# Side-chain edits in a minibinder against a PadR family regulator

Target, a PadR family transcriptional regulator from Halobacteria (possibly a single domain): MSGKWLRSGLRRDICVVVAGADEPTAQECKAALESRYDDRIEPKTFYGALDALTDAGYLDQWADGLHDRYRLTDAGKRTLREQYAWMRDILD

Starting minibinder, 68 residues: PPAIREAQREMRDSYQLIVDYADLVRDGIEDPGSVSPEKFRHDVEELIAAIEAFQRASALLEALLAAQ

Backbone model:
């Protein structure tokens, strides 16, 4: 785990970034995660994770000019909060 | 029109991949020790594929516009 992400970890981290930003673009999400990881993310892996989250109903995606923007759905918010609660209960 | 908007989206998406993979290839050129030979080859192959996708989307858009 030493500064690298797992596939499920990337999807969770994308949801965290989207939750903390104001309807970010894909590029804003990627830049935020690359800064946090201090490393590049394979582009097709990143865009594939966004598509998977959108297809699974965790993110809404819409066009805003030349960019797509994202926000958490109600299901995405619930799932992220459940994972946080589980982690908090174990670590606290 | 729906078909034209879809072709424009495909051009935008492939263009973004060109930018992303070009940056990775540049990293490998400027700092050869920063990427494995296998990763560098992968990044170059993906850059080429993205350029080819962009060319196909551009040709499709041109054909759609000419048909209007």
């Amino acid at each position: 785990m030493s500064g690298k992400w797992l596939r499920s970890g990337l999807r969770r981290d994308i949801c965290v970034v989207v939750a903390g930003a104001d309807e970010p673009t894909a590029q804003e999400c990627k830049a935020a995660l690359e800064s946090r990881y201090d490393d590049r993310i394979e582009p097709k892996t990143f865009y594939g994770a966004l598509d998977a989250l959108t297809d699974a109903g965790y993110l809404d995606q819409w066009a805003d000019g030349l960019h797509d923007r994202y926000r958490l759905t109600d299901a995405g918010k619930r799932t992220l909060r459940e994972q946080y609660a589980w982690m908090r209960d174990i670590l606290d | 029109p729906p078909a034209i908007r879809e072709a424009q989206r495909e051009m935008r998406d492939s263009y973004q991949l060109i930018v992303d993979y070009a940056d990775l290839v540049r990293d490998g050129i400027e700092d050869p020790g920063s990427v494995s030979p296998e990763k560098f080859r992968h990044d170059v192959e993906e850059l080429i594929a993205a350029i080819e996708a962009f060319q196909r989307a551009s040709a499709l858009l041109e054909a759609l516009l000419a048909a209007q």

The target site includes a helical surface bearing Q27, K30, P43, K44 and Y47. Loop residues R40 and E42 offer charged partners, and a strand-and-loop segment presents A63, L66, H67 and D68. The binder meets the site mainly through helix 1, with support from helix 2. All structures and binding outcomes here are computed, not measured.

## Round 1

The edit is D to N at position 23, where the aspartate only grazes target R40. According to the model, binding is essentially unaffected, and the starting design stays. The asparagine finds no steady partner, suggesting that this charge matters little.

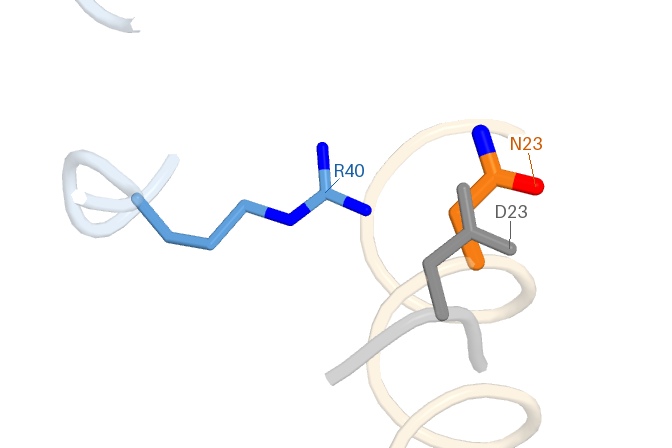
D to N at position 23 beside target R40, with the old side chain gray, the new one orange and target residues blue. Each close-up shows one of several predicted models, with close polar atoms joined by dashes; a bond that most other predictions lack is treated as absent in the text.

## Round 2

The edit is R to E at position 5, which has no stable target contact. The predicted interface is better than that of the starting design, and the edit is kept. The glutamate also lacks a partner, but binder R12, Y15 and D20 gain packing against target A63, L66 and K30, respectively. Any benefit is probably indirect.

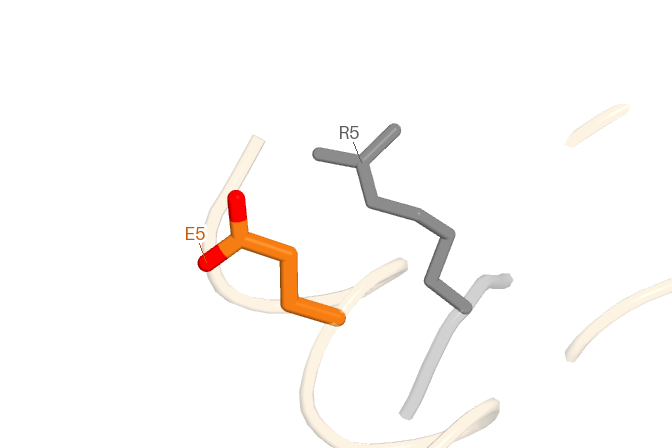
R to E at position 5, with no target residue near enough to draw.

## Round 3

The edit is D to E at position 20. The aspartate lies against target P43, pairs with K30 and hydrogen-bonds to Y47. The computed verdict is a loss, and the edit is dropped. Glutamate keeps these contacts, while binder K39 loses its salt bridge to target E42. The extra length may shift the binder unfavorably.

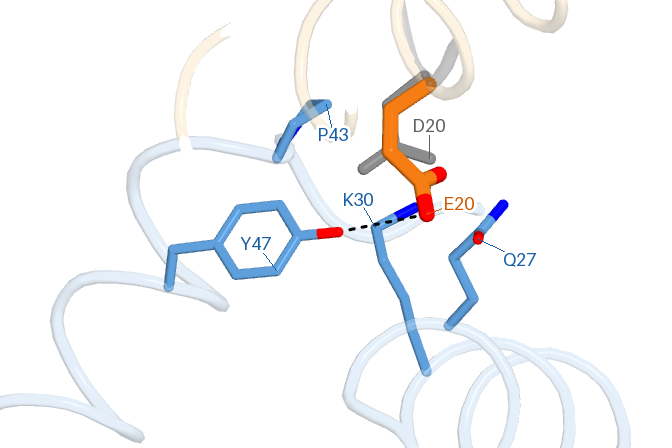
D to E at position 20 among target Q27, K30, P43 and Y47.

## Round 4

The edits are R to G at position 12, Y to F at 21, L to H at 24 and D to N at 43. Binder R12 contacts target A63, L66 and D68; Y21 and L24 cover target R40, E42 and P43; and D43 sits near the like-charged target E42. With these edits, the binder is predicted to bind far less tightly, and none is kept. No reliable pose emerges. Losing the arginine's salt bridge and the tyrosine's hydrogen bond could contribute, but no edit can be singled out.

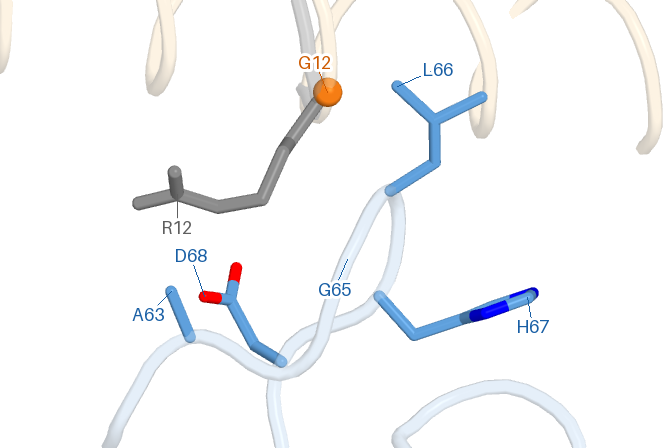
R to G at position 12, overlaid on the earlier pose near target A63, L66 and D68.

## Round 5

The edit is D to Q at position 23, at the fringe of target R40. Much predicted affinity is lost, so aspartate stays. Glutamine reaches target P43, while binder R12, L17 and K39 lose contacts with target A63, K44 and E42, respectively. Since asparagine is tolerated, added length is a likelier cause than lost charge.

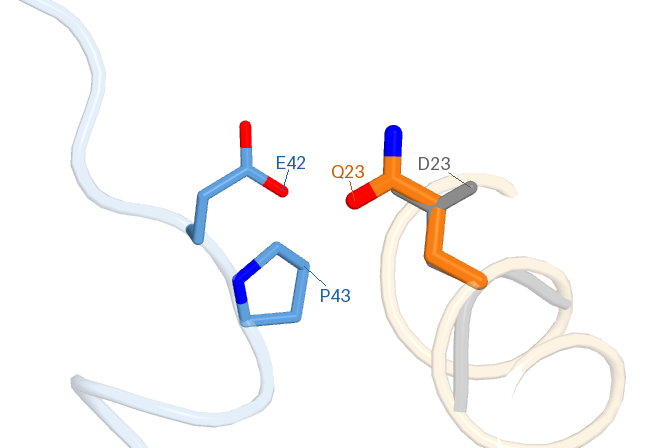
D to Q at position 23 near target E42 and P43, with the old binder overlaid on the new pose.

## Round 6

The edit is L to D at position 24, where leucine rests against target R40 and P43. In the model, binding decreases, and leucine is retained. Aspartate forms a salt bridge with R40 but gives up the packing, a loss that the charge pair apparently cannot offset.

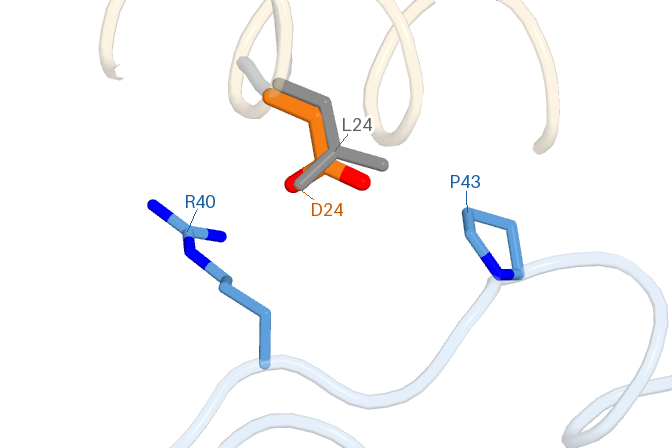
L to D at position 24 beside target R40 and P43.

## Round 7

The edits are V to Q at position 19, Y to Q at 21, L to M at 24 and E to W at 46. On the target, the valine skims Q27, the tyrosine and leucine cover R40, E42 and P43, and the glutamate pairs with K44. The predicted interface is far worse than that of the best design so far, and the set is discarded. The binder cannot be placed with confidence, so the cause is unresolved, although removing both an aromatic ring and a charge pair is plausibly costly.

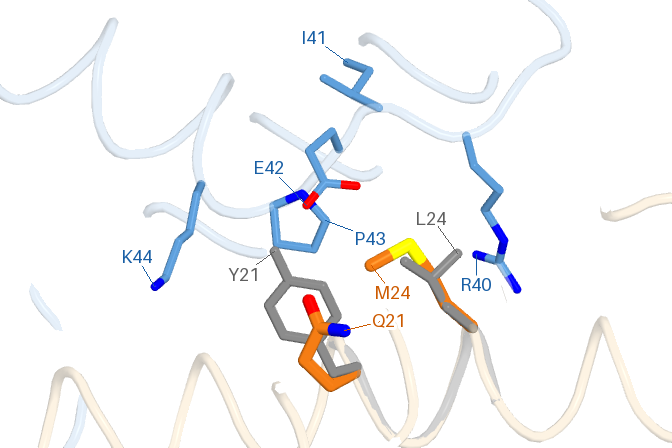
L to M at position 24 and Y to Q at 21, overlaid on the earlier pose near target R40 through K44.

## Round 8

The edits are D to K at position 13, Q to Y at 16, V to E at 19 and D to E at 27. The old residues respectively sit near the like-charged target D68, rest on Y47, brush Q27 and pair with R40. The computed verdict is a gain, and all four are carried forward.

Binder K13 forms a salt bridge with target D51. Binder Y16 packs against target Q27 and Y47 and hydrogen-bonds to D68 and the L66 backbone. Binder E27 keeps the bridge to target R40, while E19 has no steady partner. Relieved repulsion and broader aromatic packing may both help, but their effects are not separated.

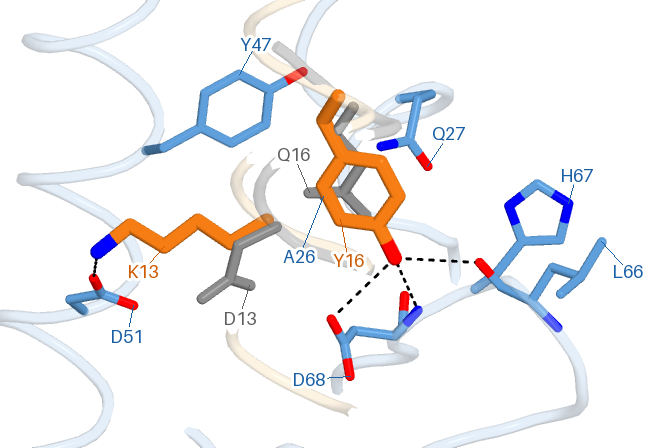
Q to Y at position 16 and D to K at 13 among target Q27, Y47, D51, L66 and D68.

## Round 9

The edit is D to S at position 20, where aspartate engages target K30, P43 and Y47. With serine, the binder is predicted to bind far more tightly, and this becomes the best design so far.

Serine hydrogen-bonds to target Q27 and still touches P43. Binder K13 trades its salt bridge for packing on target Y47, and binder Y16 now lies against target A26, Q27, K30, P43 and Y47. A smaller residue may let the helix and its tyrosine settle better, consistent with the loss for the longer glutamate.

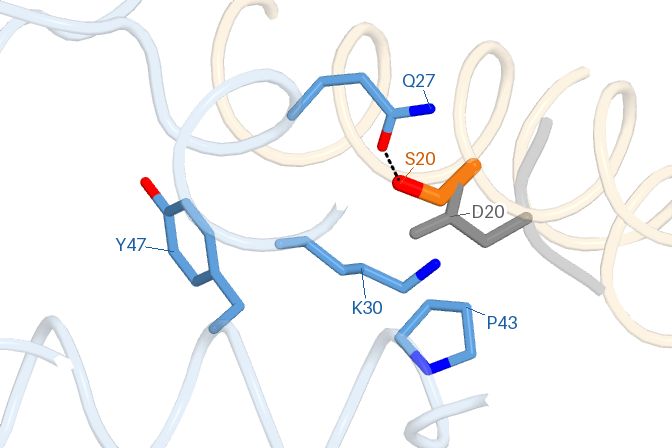
D to S at position 20 among target Q27, K30, P43 and Y47.

## Round 10

The edit is Y to R at position 16. Besides its broad packing, the tyrosine hydrogen-bonds to the backbone of target P43. Predicted affinity is lost, and tyrosine stays. Arginine holds on to target Y47 and pairs with D51 but leaves A26, Q27, K30 and P43. The ring probably fills this surface better than a flexible charged chain.

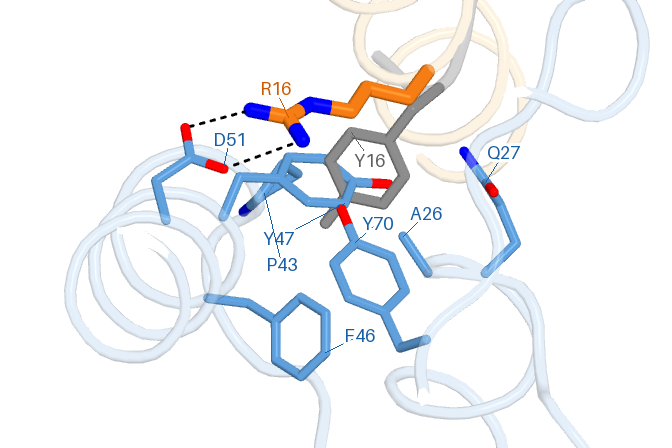
Y to R at position 16 among target A26, Q27, P43, Y47 and D51.

## Round 11

The edit is L to E at position 24, over target R40 and P43. Modelled binding is about unchanged, and leucine remains. Unlike aspartate, glutamate preserves the packing, presumably through its extra methylene. It also pairs with target K30 and R40, gains perhaps cancelled by its proximity to target E34 and the loss of binder E27's salt bridge.

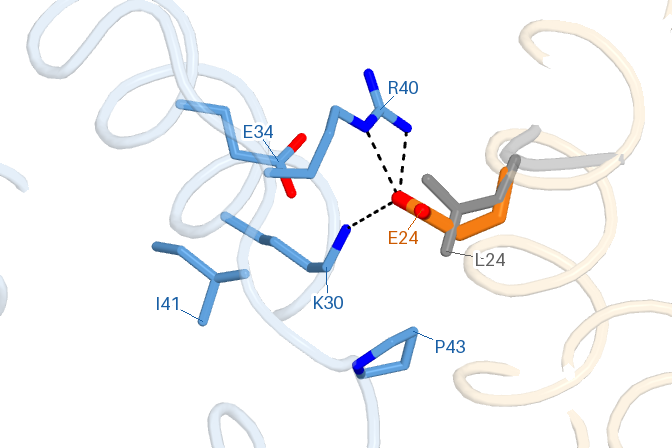
L to E at position 24 near target K30, E34, R40 and P43.

## Round 12

The edits are L to Y at position 17, S to Y at 20, E to S at 27 and F to V at 54. On the target, the leucine touches P43 and K44, the serine Q27 and P43, the glutamate R40, and the helix 2 phenylalanine L66. The predicted interface is far worse than that of the best design so far, and the edits are dropped. There is no dependable pose to inspect. Crowding at position 20 would fit earlier rounds, but any of the four could contribute.

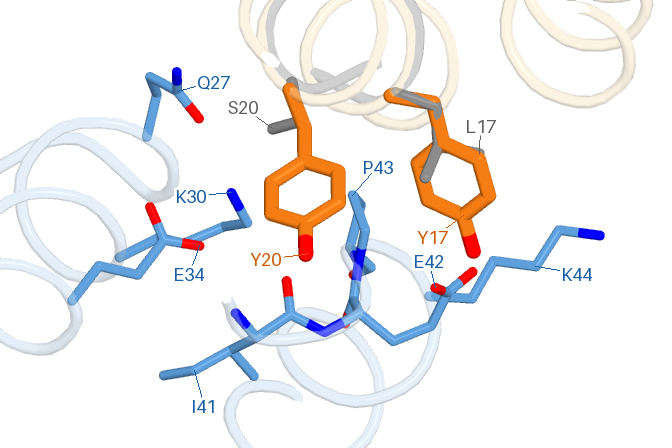
S to Y at position 20 and L to Y at 17, overlaid on the earlier pose near target Q27, K30, P43 and K44.

## Round 13

The edit is again D to N at position 23, now marginally in reach of target Q27 and R40. The computed verdict is neutral, and aspartate stays. Asparagine merely brushes Q27, as expected of a short side chain at the interface edge.

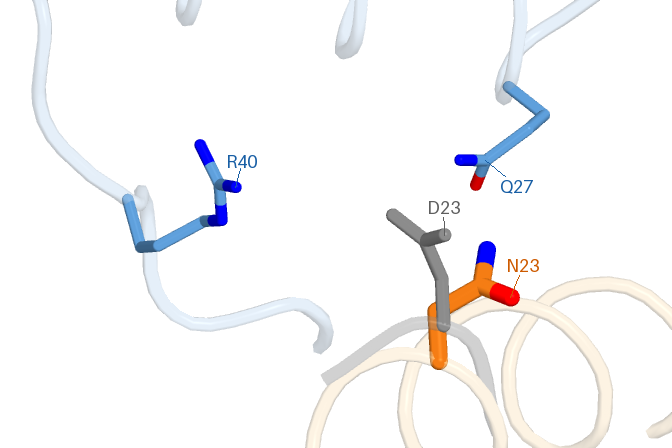
D to N at position 23 near target Q27 and R40.

## Round 14

The edit is L to F at position 17, which packs against target P43 and K44. The binder is expected to bind about as tightly, and the edit is not adopted. The ring also reaches target Y47, but binder S20 loses its hydrogen bond to target Q27, possibly an even trade.

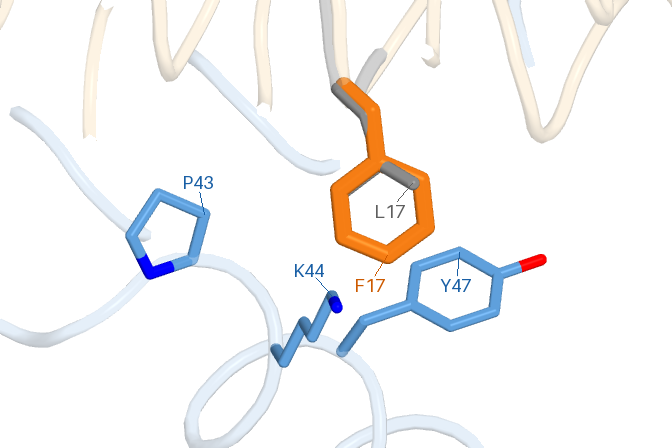
L to F at position 17 beside target P43, K44 and Y47.

## Round 15

The edit is E to N at position 19, where glutamate hydrogen-bonds to target H67. Predicted affinity is neither clearly gained nor lost, so glutamate remains. Asparagine gives up that bond and only skims target Q27, suggesting that the bond is dispensable.

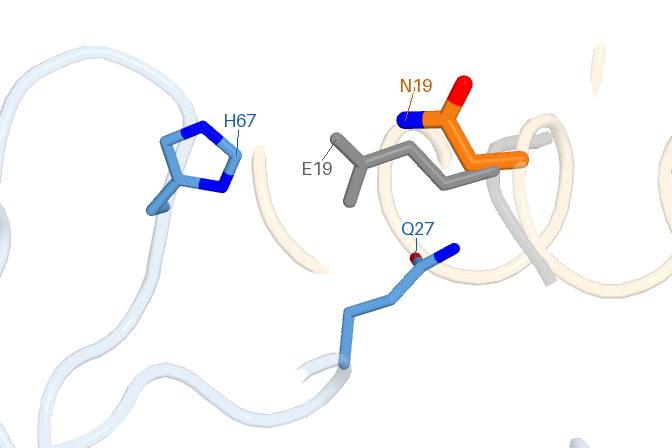
E to N at position 19 near target Q27 and H67.

## Round 16

The edit is R to K at position 12. Arginine lies along target A63, L66, H67 and D68, forming a salt bridge with the last. According to the model, binding decreases, and arginine is retained. Lysine keeps the bridge but loses H67, so the broad guanidinium group seems to supply more than charge.

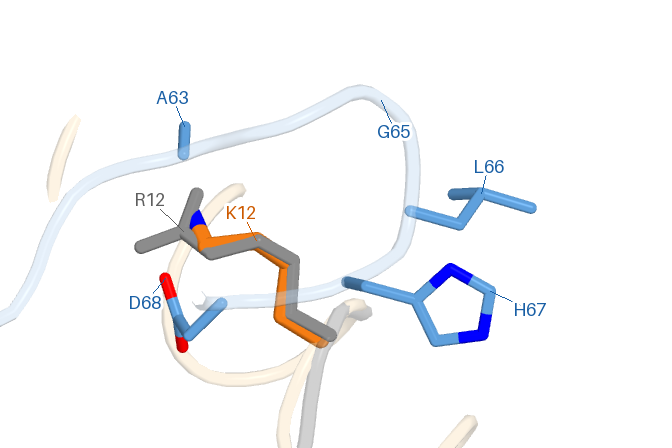
R to K at position 12 against target A63, L66, H67 and D68.

## Round 17

The edit is L to V at position 24, where leucine covers target R40 and P43. The predicted interface is about equal to that of the best design so far, which stands. Valine touches only R40, while binder S20 gains a hydrogen bond to target K30 that may compensate.

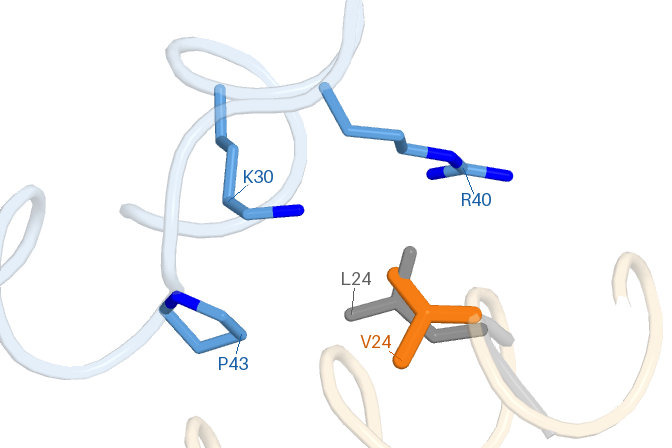
L to V at position 24 near target K30, R40 and P43.

## What the target wants from a binder

The best design overall is the one from round 9, predicted to bind far better than the start. It carries R to E at position 5, D to K at 13, Q to Y at 16, V to E at 19, D to S at 20 and D to E at 27.

Final sequence: PPAIEEAQREMRKSYYLIESYADLVREGIEDPGSVSPEKFRHDVEELIAAIEAFQRASALLEALLAAQ

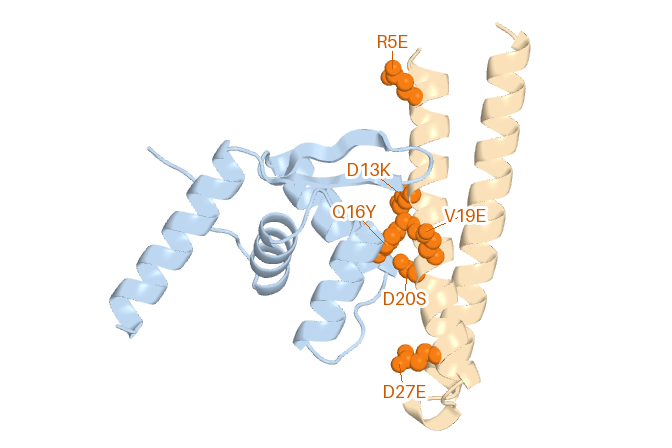
The final complex, with the target pale blue, the binder pale orange and side chains that differ from the start as orange spheres.

The predictions favor an interface carried by one face of binder helix 1: arginine at 12 against target A63 and L66 to D68, tyrosine at 16 among target Q27, P43 and Y47, and a small polar residue, serine, at 20. Position 17 accepts leucine or phenylalanine, and position 24 accepts leucine, valine or glutamate, all of which pack against target R40. Binder Y21, E27 and E46 meet target E42, R40 and K44, respectively, and binder K13 and F54 add packing, although none of these five is tested alone.

The predictions disfavor longer side chains at positions 20 and 23, lysine at 12, and trading packing for a salt bridge at 16 or 24. On this charged surface, close fit appears to count for more than additional charge pairs.